# Tuning a nanobody against a clostridial ACT domain-containing protein

A phenylalanine on a β-strand, with a leucine and a lysine nearby, marks the site where this nanobody meets its target, an ACT domain-containing protein from Clostridia.

Target sequence: MAIKQLTVFIQNKKGSVASVTEILSKNNVNLRALSIAETQDFGILRIVVNDNQTAEKVLTENGYLIKNIDIVGVKIGDEPGQLTSALNVLDYAGINVEYLYAFMARTEKHAYVVLRVEENEEAECVLTNAGFKLITQADVDKL

Starting nanobody: DVQLVESGGGLVQPGGSLRLSCAASESIFRNDPMAWYRQGPGEQRELVAVITDGGKTLYADSVKGRFTISRDNAKNMVYLLMSNLRPEDTAVYYCNREYIEPWGQGTQVTVSS

This is the structural model for those sequences.
């Protein structure tokens, strides 16, 4: 049920993000979502792509330090309060969201977000019981 | 309550060595990459070194060849061996995973003549 995120550790940020995206593009890998945590001299790039296996391979071959992890994806309606409702459901269940970010692409009137939590299966269960739709890796590949 | 505890800092002369330790709770340590960051006066935190759960490492250019990061997964410990210290290495040093809350109190390293 979980989707894959690549975490890429980036030193010397001048041109580093562009280089990562260029490598992905040259290998026909589409970037679906990204987030960066950064300071002056480094970045931690979090990405979701349509071909996680190829992305992992090519970035590793180009000398990037990476980690592939499982992360929760959820479909959010575009009405006010939809994201808040999902976060409140998790909070009520005692599930901490360590970070989140959104997909770049949208379909109709919906957005997709990814959530980092400690226990993916617990969060997935809570969200589905509250009526939210989860995103599969097949969904990510088709977006 | 506090899930990351840094220690081992102190005052050292240029060219000296220190070994920092980080005790992390099991919920933080798991399969995550662990890293050392540092923050000098009036500066933002910067990445110093990272180590994956499988032992692969990355170093900031400013410390490459002088610092060594290591981890003991059985003890939930991360270490930073600092050699040939310079005044510009003066900072509060923090361990963390992928730049995610919570942060520890840090440990002060001061390199002065």
């Amino acid at each position: 049920m979980a989707i894959k995120q690549l975490t890429v550790f980036i030193q010397n940020k001048k041109g580093s993000v562009a280089s990562v995206t260029e490598i992905l593009s040259k290998n026909n890998v589409n970037l679906r979502a990204l987030s960066i945590a950064e300071t002056q001299d480094f970045g931690i790039l979090r990405i979701v792509v349509n071909d996680n296996q190829t992305a992992e391979k090519v970035l590793t071959e180009n000398g990037y330090l990476i980690k592939n992890i499982d992360i929760v994806g959820v479909k959010i309606g575009d009405e006010p309060g939809q994201l808040t409702s999902a976060l409140n459901v998790l909070d009520y269940a005692g599930i901490n969201v360590e970070y989140l970010y959104a997909f770049m692409a949208r379909t109709e009137k919906h957005a997709y977000v990814v959530l980092r939590v400690e226990e993916n299966e617990e969060a997935e269960c809570v969200l589905t019981n509250a009526g939210f739709k989860l995103i599969t890796q097949a969904d990510v590949d088709k977006l | 309550d506090v899930q990351l505890v840094e220690s081992g800092g102190g005052l050292v002369q240029p060219g000296g060595s220190l070994r920092l330790s980080c005790a992390a709770s099991e919920s933080i340590f798991r399969n995550d990459p662990m890293a050392w960051y540092r923050q000098g006066p009036g500066e933002q935190r910067e990445l110093v070194a990272v180590i994956t759960d499988g032992g692969k490492t990355l170093y900031a250019d400013s410390v490459k060849g002088r610092f060594t990061i290591s981890r003991d997964n059985a003890k939930n410990m991360v270490y930073l061996l600092m050699s040939n210290l310079r005044p510009e290495d003066t900072a509060v040093y923090y361990c963390n995973r992928e730049y995610i809350e919570p942060w520890g109190q840090g440990t002060q390293v001061t390199v002065s003549s």

All structures and binding outcomes here are computed predictions, so experiments might show something different. Numbering is sequential along each chain, with no antibody scheme. Each variant is built on and compared with the reference, the best design so far.

## P33A+T52I

Binder Pro33, in CDR1, rests against target Phe9 and Lys67, while Thr52, in CDR2, touches target Leu65. Where does P33A+T52I stand relative to the starting design?

Prediction: Ahead, and it becomes the reference. Ala33 keeps only the Phe9 contact, Ile52 stays on Leu65, and binder Asn31 gains a backbone hydrogen bond to Lys67, though some contacts elsewhere disappear. Isoleucine may suit the nonpolar leucine better, but neither substitution is tested alone.

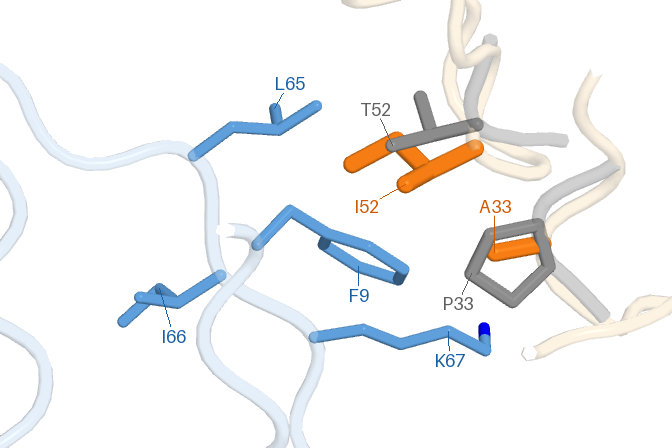
P33A+T52I beside target Phe9, Leu65 and Lys67, with old side chains gray, new ones orange and target residues blue. These views use one predicted model apiece and draw its polar contacts as dashes; a bond that most other predictions lack is treated as absent in the text.

## Y99H

In CDR3, binder Tyr99 lies against target Ala37, Glu38 and Ile44. How would you characterise binding after Y99H?

Prediction: Essentially unchanged, so the reference stays. Histidine touches the same residues, suggesting that a smaller ring can do tyrosine's job here.

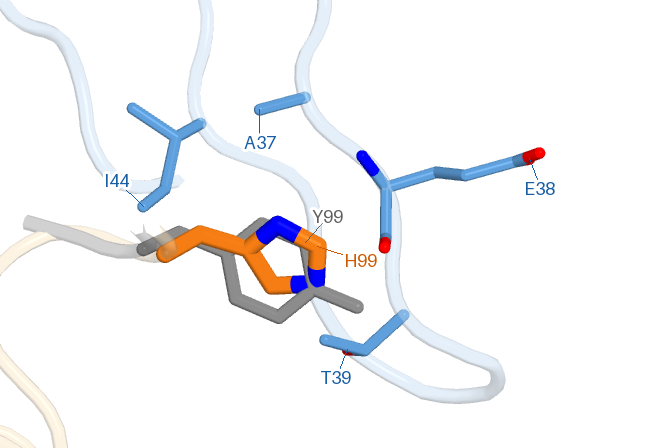
Y99H beside target Ala37, Glu38, Thr39 and Ile44.

## Y99G+I100L

Binder Tyr99 covers that same patch, and its neighbour Ile100 meets the target's own Glu98 and Tyr99. Does Y99G+I100L improve, impair or maintain binding?

Prediction: Likely maintains it, and neither substitution is kept. Gly99 has no stable contact, and Leu100 retains only target Tyr99. New contacts may compensate, including a salt bridge from binder Glu98 to target Arg46.

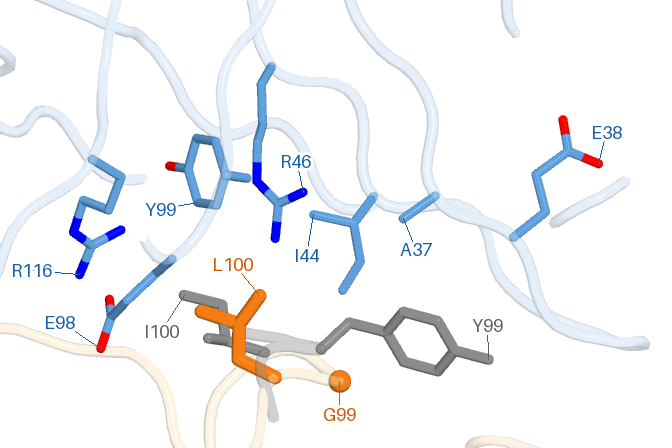
Y99G+I100L with target Ala37, Ile44, Arg46, Glu98 and Tyr99.

## I52Y+Y99E

Binder Ile52 touches target Leu65, while binder Tyr99 meets target Ala37, Glu38 and Ile44. Is I52Y+Y99E a stronger binder than the reference?

Prediction: No, far weaker, and it is dropped. No reliable bound arrangement emerges. Tyrosine could crowd Leu65, or glutamate could repel Glu38, but the effects cannot be separated.

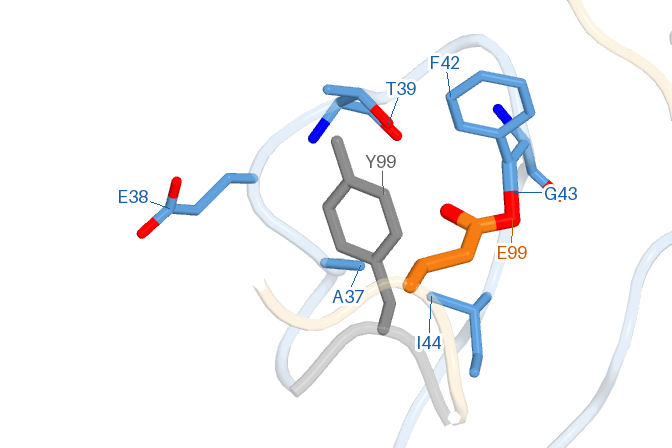
Y99E beside target Ala37, Glu38, Phe42 and Ile44.

## R30W+R97K

Binder Arg30 (CDR1) and Arg97 (CDR3) both form salt bridges with target Glu98, near the like-charged target Arg116. Arg30 also hydrogen-bonds to the backbone of target Glu118. What happens to binding with R30W+R97K?

Prediction: It gets weaker, so both arginines stay. Lys97 preserves its salt bridge, whereas Trp30 finds no lasting partner. Removing a positive charge from this acidic region is a plausible cost, though lysine may contribute.

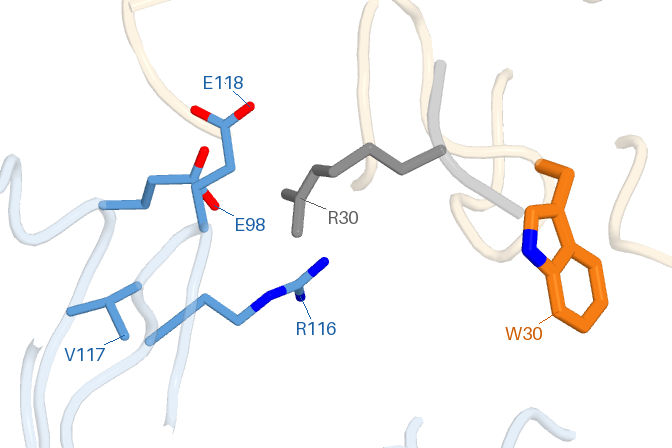
R30W beside target Glu98, Arg116 and Glu118.

## D32W+K56R

Binder Asp32 (CDR1) forms a salt bridge with target Arg116, and Lys56 (CDR2) leans on target Leu65. Where does D32W+K56R stand?

Prediction: Ahead of the reference, which it replaces. Trp32 lies against target Glu98, Tyr99 and Arg116, Arg56 still touches Leu65, and binder Asn31 adds a backbone hydrogen bond to Arg116. A broad aromatic ring may more than repay an exposed salt bridge, although the gain belongs to the pair.

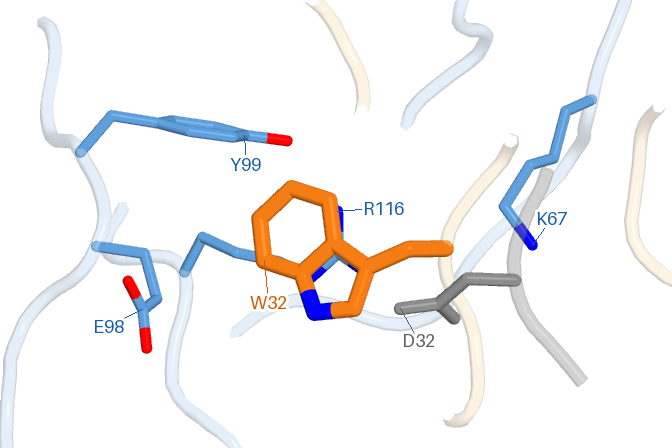
D32W beside target Lys67, Glu98, Tyr99 and Arg116.

## A33K

Binder Ala33 sets its methyl group against target Phe9. How would you describe the outcome of A33K?

Prediction: Severely impaired binding, so alanine stays. The nanobody can no longer be placed with confidence. A long, charged side chain probably fits poorly against Phe9 and may be repelled by target Lys67.

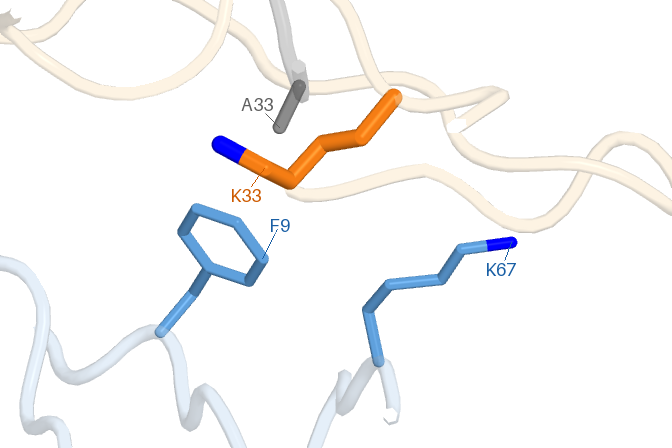
A33K beside target Phe9 and Lys67.

## N31D+R56K

Binder Asn31 makes backbone hydrogen bonds to target Lys67 and Arg116, and binder Arg56 touches target Leu65. Would N31D+R56K improve, impair or maintain binding?

Prediction: Likely maintains it, leaving the reference in place. These contacts all persist, and binder Glu98 gains a salt bridge to Lys67. Bonds made through the backbone presumably tolerate a side chain of similar shape.

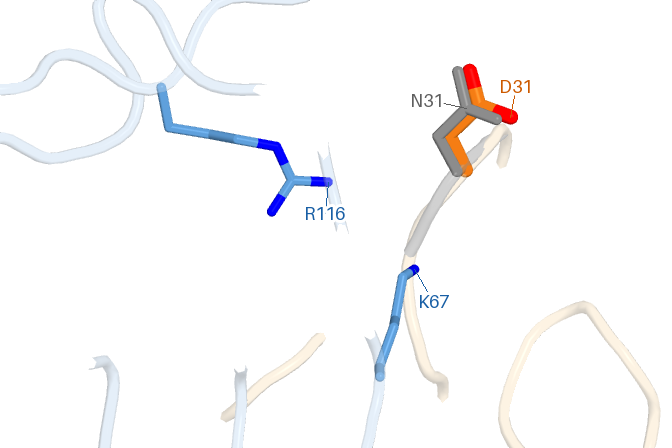
N31D beside target Lys67 and Arg116.

## I52V

In the current reference, binder Ile52 reaches both Phe9 and Leu65 of the target. Does I52V make a stronger binder?

Prediction: No, about equivalent, and isoleucine stays. The shorter valine loses Phe9 but holds Leu65, suggesting that the extra reach matters little.

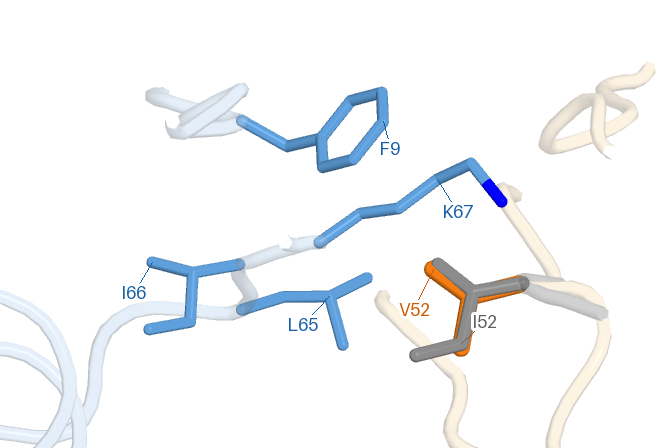
I52V beside target Phe9, Leu65 and Lys67.

## L58Y

Binder Leu58, in CDR2, sits against target Phe9 and Gln11. What happens to binding with L58Y?

Prediction: It weakens, and the variant is set aside. Tyr58 touches Gln11 and hydrogen-bonds to it but leaves Phe9. The new bond apparently cannot make up for leucine's nonpolar fit.

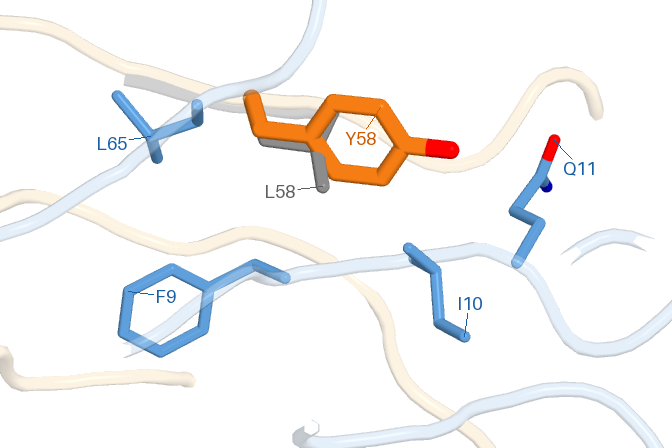
L58Y beside target Phe9, Gln11 and Leu65.

## R97Y

Binder Arg97 pairs its charge with target Glu98. Where does R97Y stand against the reference?

Prediction: Far behind, so arginine stays. Tyr97 only grazes Glu98. Binder Asn31 also loses its bond to target Lys67, and binder Tyr37 parts from target Phe42. The salt bridge probably helps seat the wider interface.

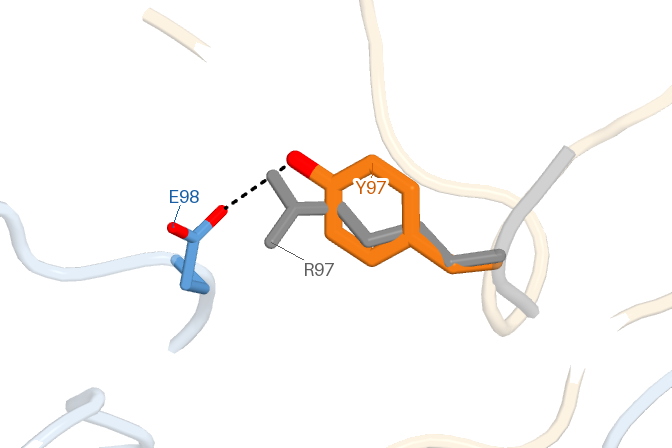
R97Y beside target Glu98.

## L58K

Binder Leu58 offers target Phe9 and Gln11 a branched, nonpolar side chain. How would you characterise binding after L58K?

Prediction: Impaired, and leucine is retained. Lys58 leaves both partners, touching target Leu65 and hydrogen-bonding to the backbone of target Gly63. Again, a polar bond seems a poor trade for leucine's fit.

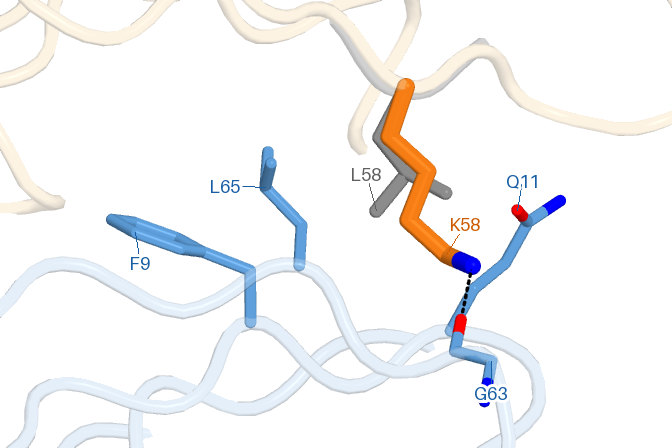
L58K beside target Phe9, Gln11, Gly63 and Leu65.

## L58G+Y99N

Binder Leu58 contacts target Phe9 and Gln11, while binder Tyr99 now rests on target Thr39. Do you expect L58G+Y99N to improve, impair or maintain binding?

Prediction: Likely impairs it, so the reference stands. Gly58 scarcely reaches target Leu65, and Asn99 only brushes target Ala37, Glu38 and Ile44. Lost packing at either position could be responsible.

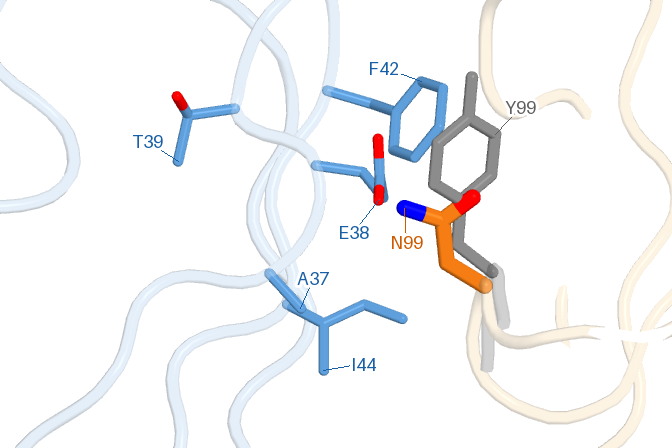
Y99N beside target Ala37, Glu38, Thr39 and Ile44.

## A33S+E98F

Binder Ala33 touches target Phe9. Binder Glu98, in CDR3, makes a backbone hydrogen bond to target Arg46 and a salt bridge with target Arg116. Is A33S+E98F a stronger binder?

Prediction: No, much weaker, and it is discarded. The modelled complex is too uncertain to read contacts from. Phenylalanine removes a charge suited to basic neighbours, and serine brings a hydroxyl to a nonpolar contact, so either might hurt.

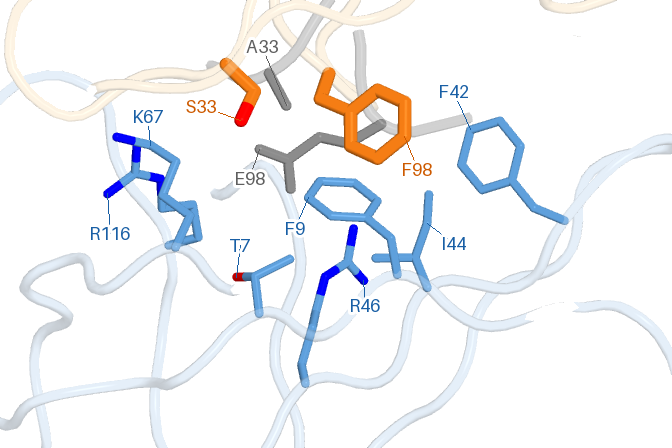
A33S+E98F with target Phe9, Ile44, Arg46, Lys67 and Arg116.

## Y99L

Binder Tyr99 has only target Thr39 as a packing partner in the reference. What happens to binding with Y99L?

Prediction: It improves, giving a new reference. Leu99 nestles among target Ala37, Glu38, Thr39, Phe42 and Ile44. Binder Glu98 gains contact with Ile44 and a salt bridge to target Lys67. Branched leucine probably fits this largely nonpolar patch better than a flat ring does.

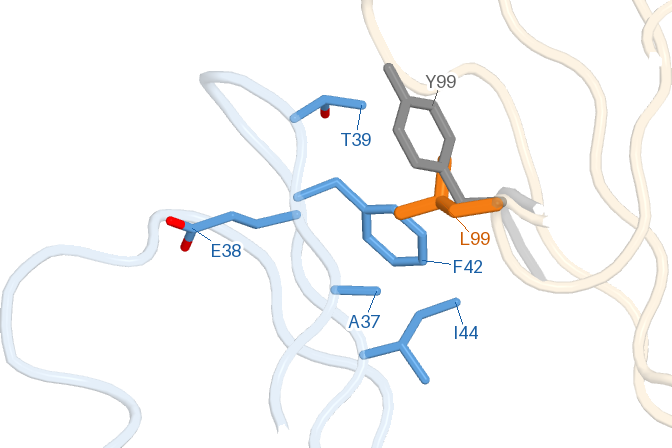
Y99L beside target Ala37, Glu38, Thr39, Phe42 and Ile44.

## L99P

Binder Leu99 now spans the target patch from Ala37 to Ile44. Where does L99P stand?

Prediction: Far behind the reference, so leucine stays. Pro99 touches only Ile44, and CDR1 loses contacts, although new salt bridges form in CDR3. Since glycine is tolerated here alongside I100L, proline's constrained backbone may be to blame as well as the lost packing.

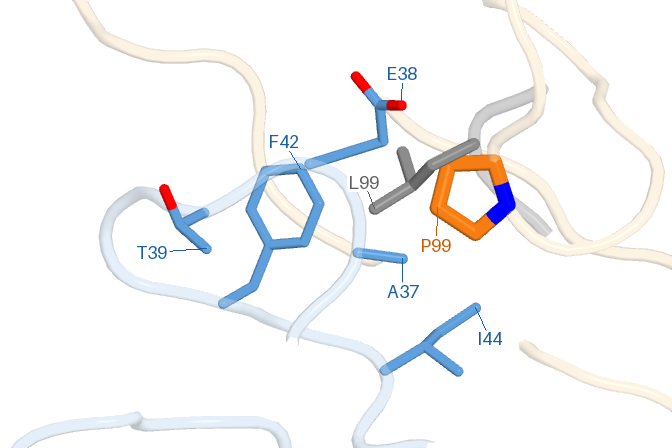
L99P beside target Ala37, Thr39, Phe42 and Ile44.

## S27H+L58Y

Binder Ser27, in CDR1, hardly reaches target Glu118, and binder Leu58 now rests only on target Gln11. How would you describe the outcome of S27H+L58Y?

Prediction: Greatly impaired binding, and neither substitution is kept. His27 stays marginal, while Tyr58 again hydrogen-bonds to Gln11. Binder Tyr59 loses its backbone bond to Gln11, and binder Arg30 loses its salt bridges to target Glu118 and Glu119. Tyrosine's bulk may shift CDR2, and histidine may add to the damage.

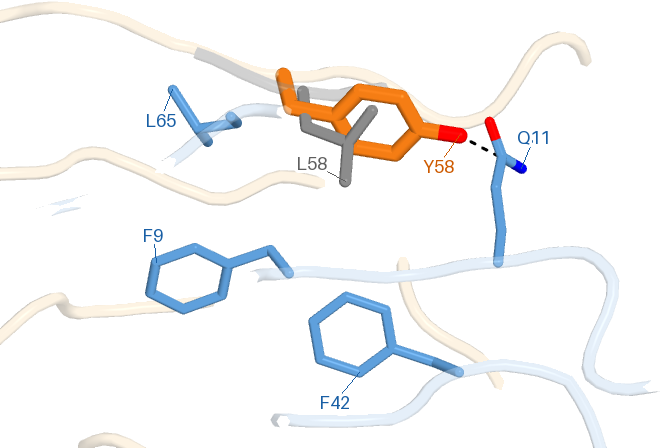
L58Y beside target Phe9, Gln11, Phe42 and Leu65.

## S27R+T57Q

Binder Ser27 and Thr57 lie at the fringe, skimming target Glu118 and Leu65 respectively. Does S27R+T57Q improve, impair or maintain binding?

Prediction: Likely maintains it, and the reference is unchanged. Arg27 forms a salt bridge with target Glu98, while Gln57 remains peripheral. Binder Arg97 already pairs with that glutamate, so another partner may add little.

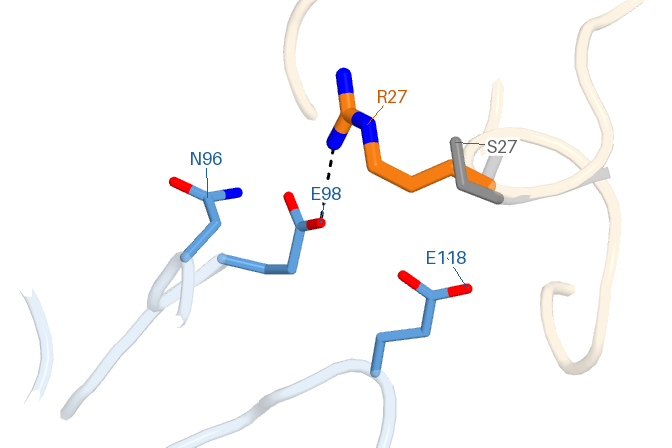
S27R beside target Asn96, Glu98 and Glu118.

## The resulting design

The best design is the Y99L variant, carrying D32W+P33A+T52I+K56R+Y99L. It is predicted to bind far better than the starting nanobody, with a confidently modelled interface.

Final sequence: DVQLVESGGGLVQPGGSLRLSCAASESIFRNWAMAWYRQGPGEQRELVAVIIDGGRTLYADSVKGRFTISRDNAKNMVYLLMSNLRPEDTAVYYCNRELIEPWGQGTQVTVSS

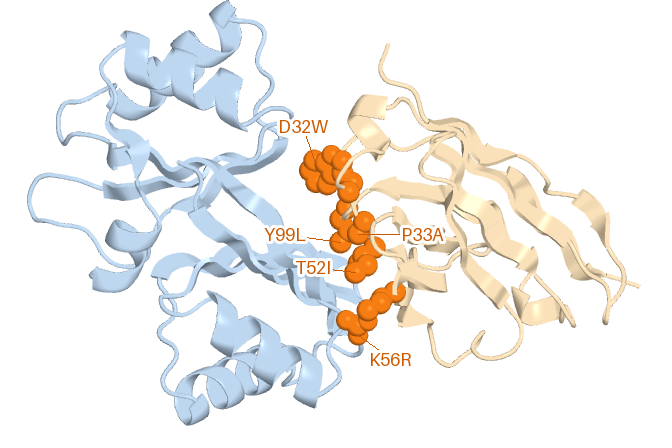
The whole final complex, with the target pale blue, the binder pale orange and side chains that differ from the start as orange spheres.

## What this target wants from a binder

The predictions favor compact nonpolar side chains over the target's strands and the nearby Leu65. On the binder, that means alanine at 33 against Phe9, isoleucine or valine at 52 against Leu65, leucine at 58 beside Gln11, and leucine at 99 among Ala37, Phe42 and Ile44. Tryptophan at 32 appears to suit target Tyr99 and Arg116, though it arrives in a paired change, as do Ala33 and Ile52.

Around this core, they favor complementary charges, most clearly binder Arg97 opposite target Glu98. Paired substitutions also support keeping binder Arg30 near target Glu118 and Glu119, and binder Glu98 near target Lys67. Binder positions 31, 56 and 57 seem more forgiving.

The predictions argue against lysine at binder position 33, tyrosine at 97, proline at 99, and trading Leu58 for tyrosine or lysine, even when the trade brings a new hydrogen bond.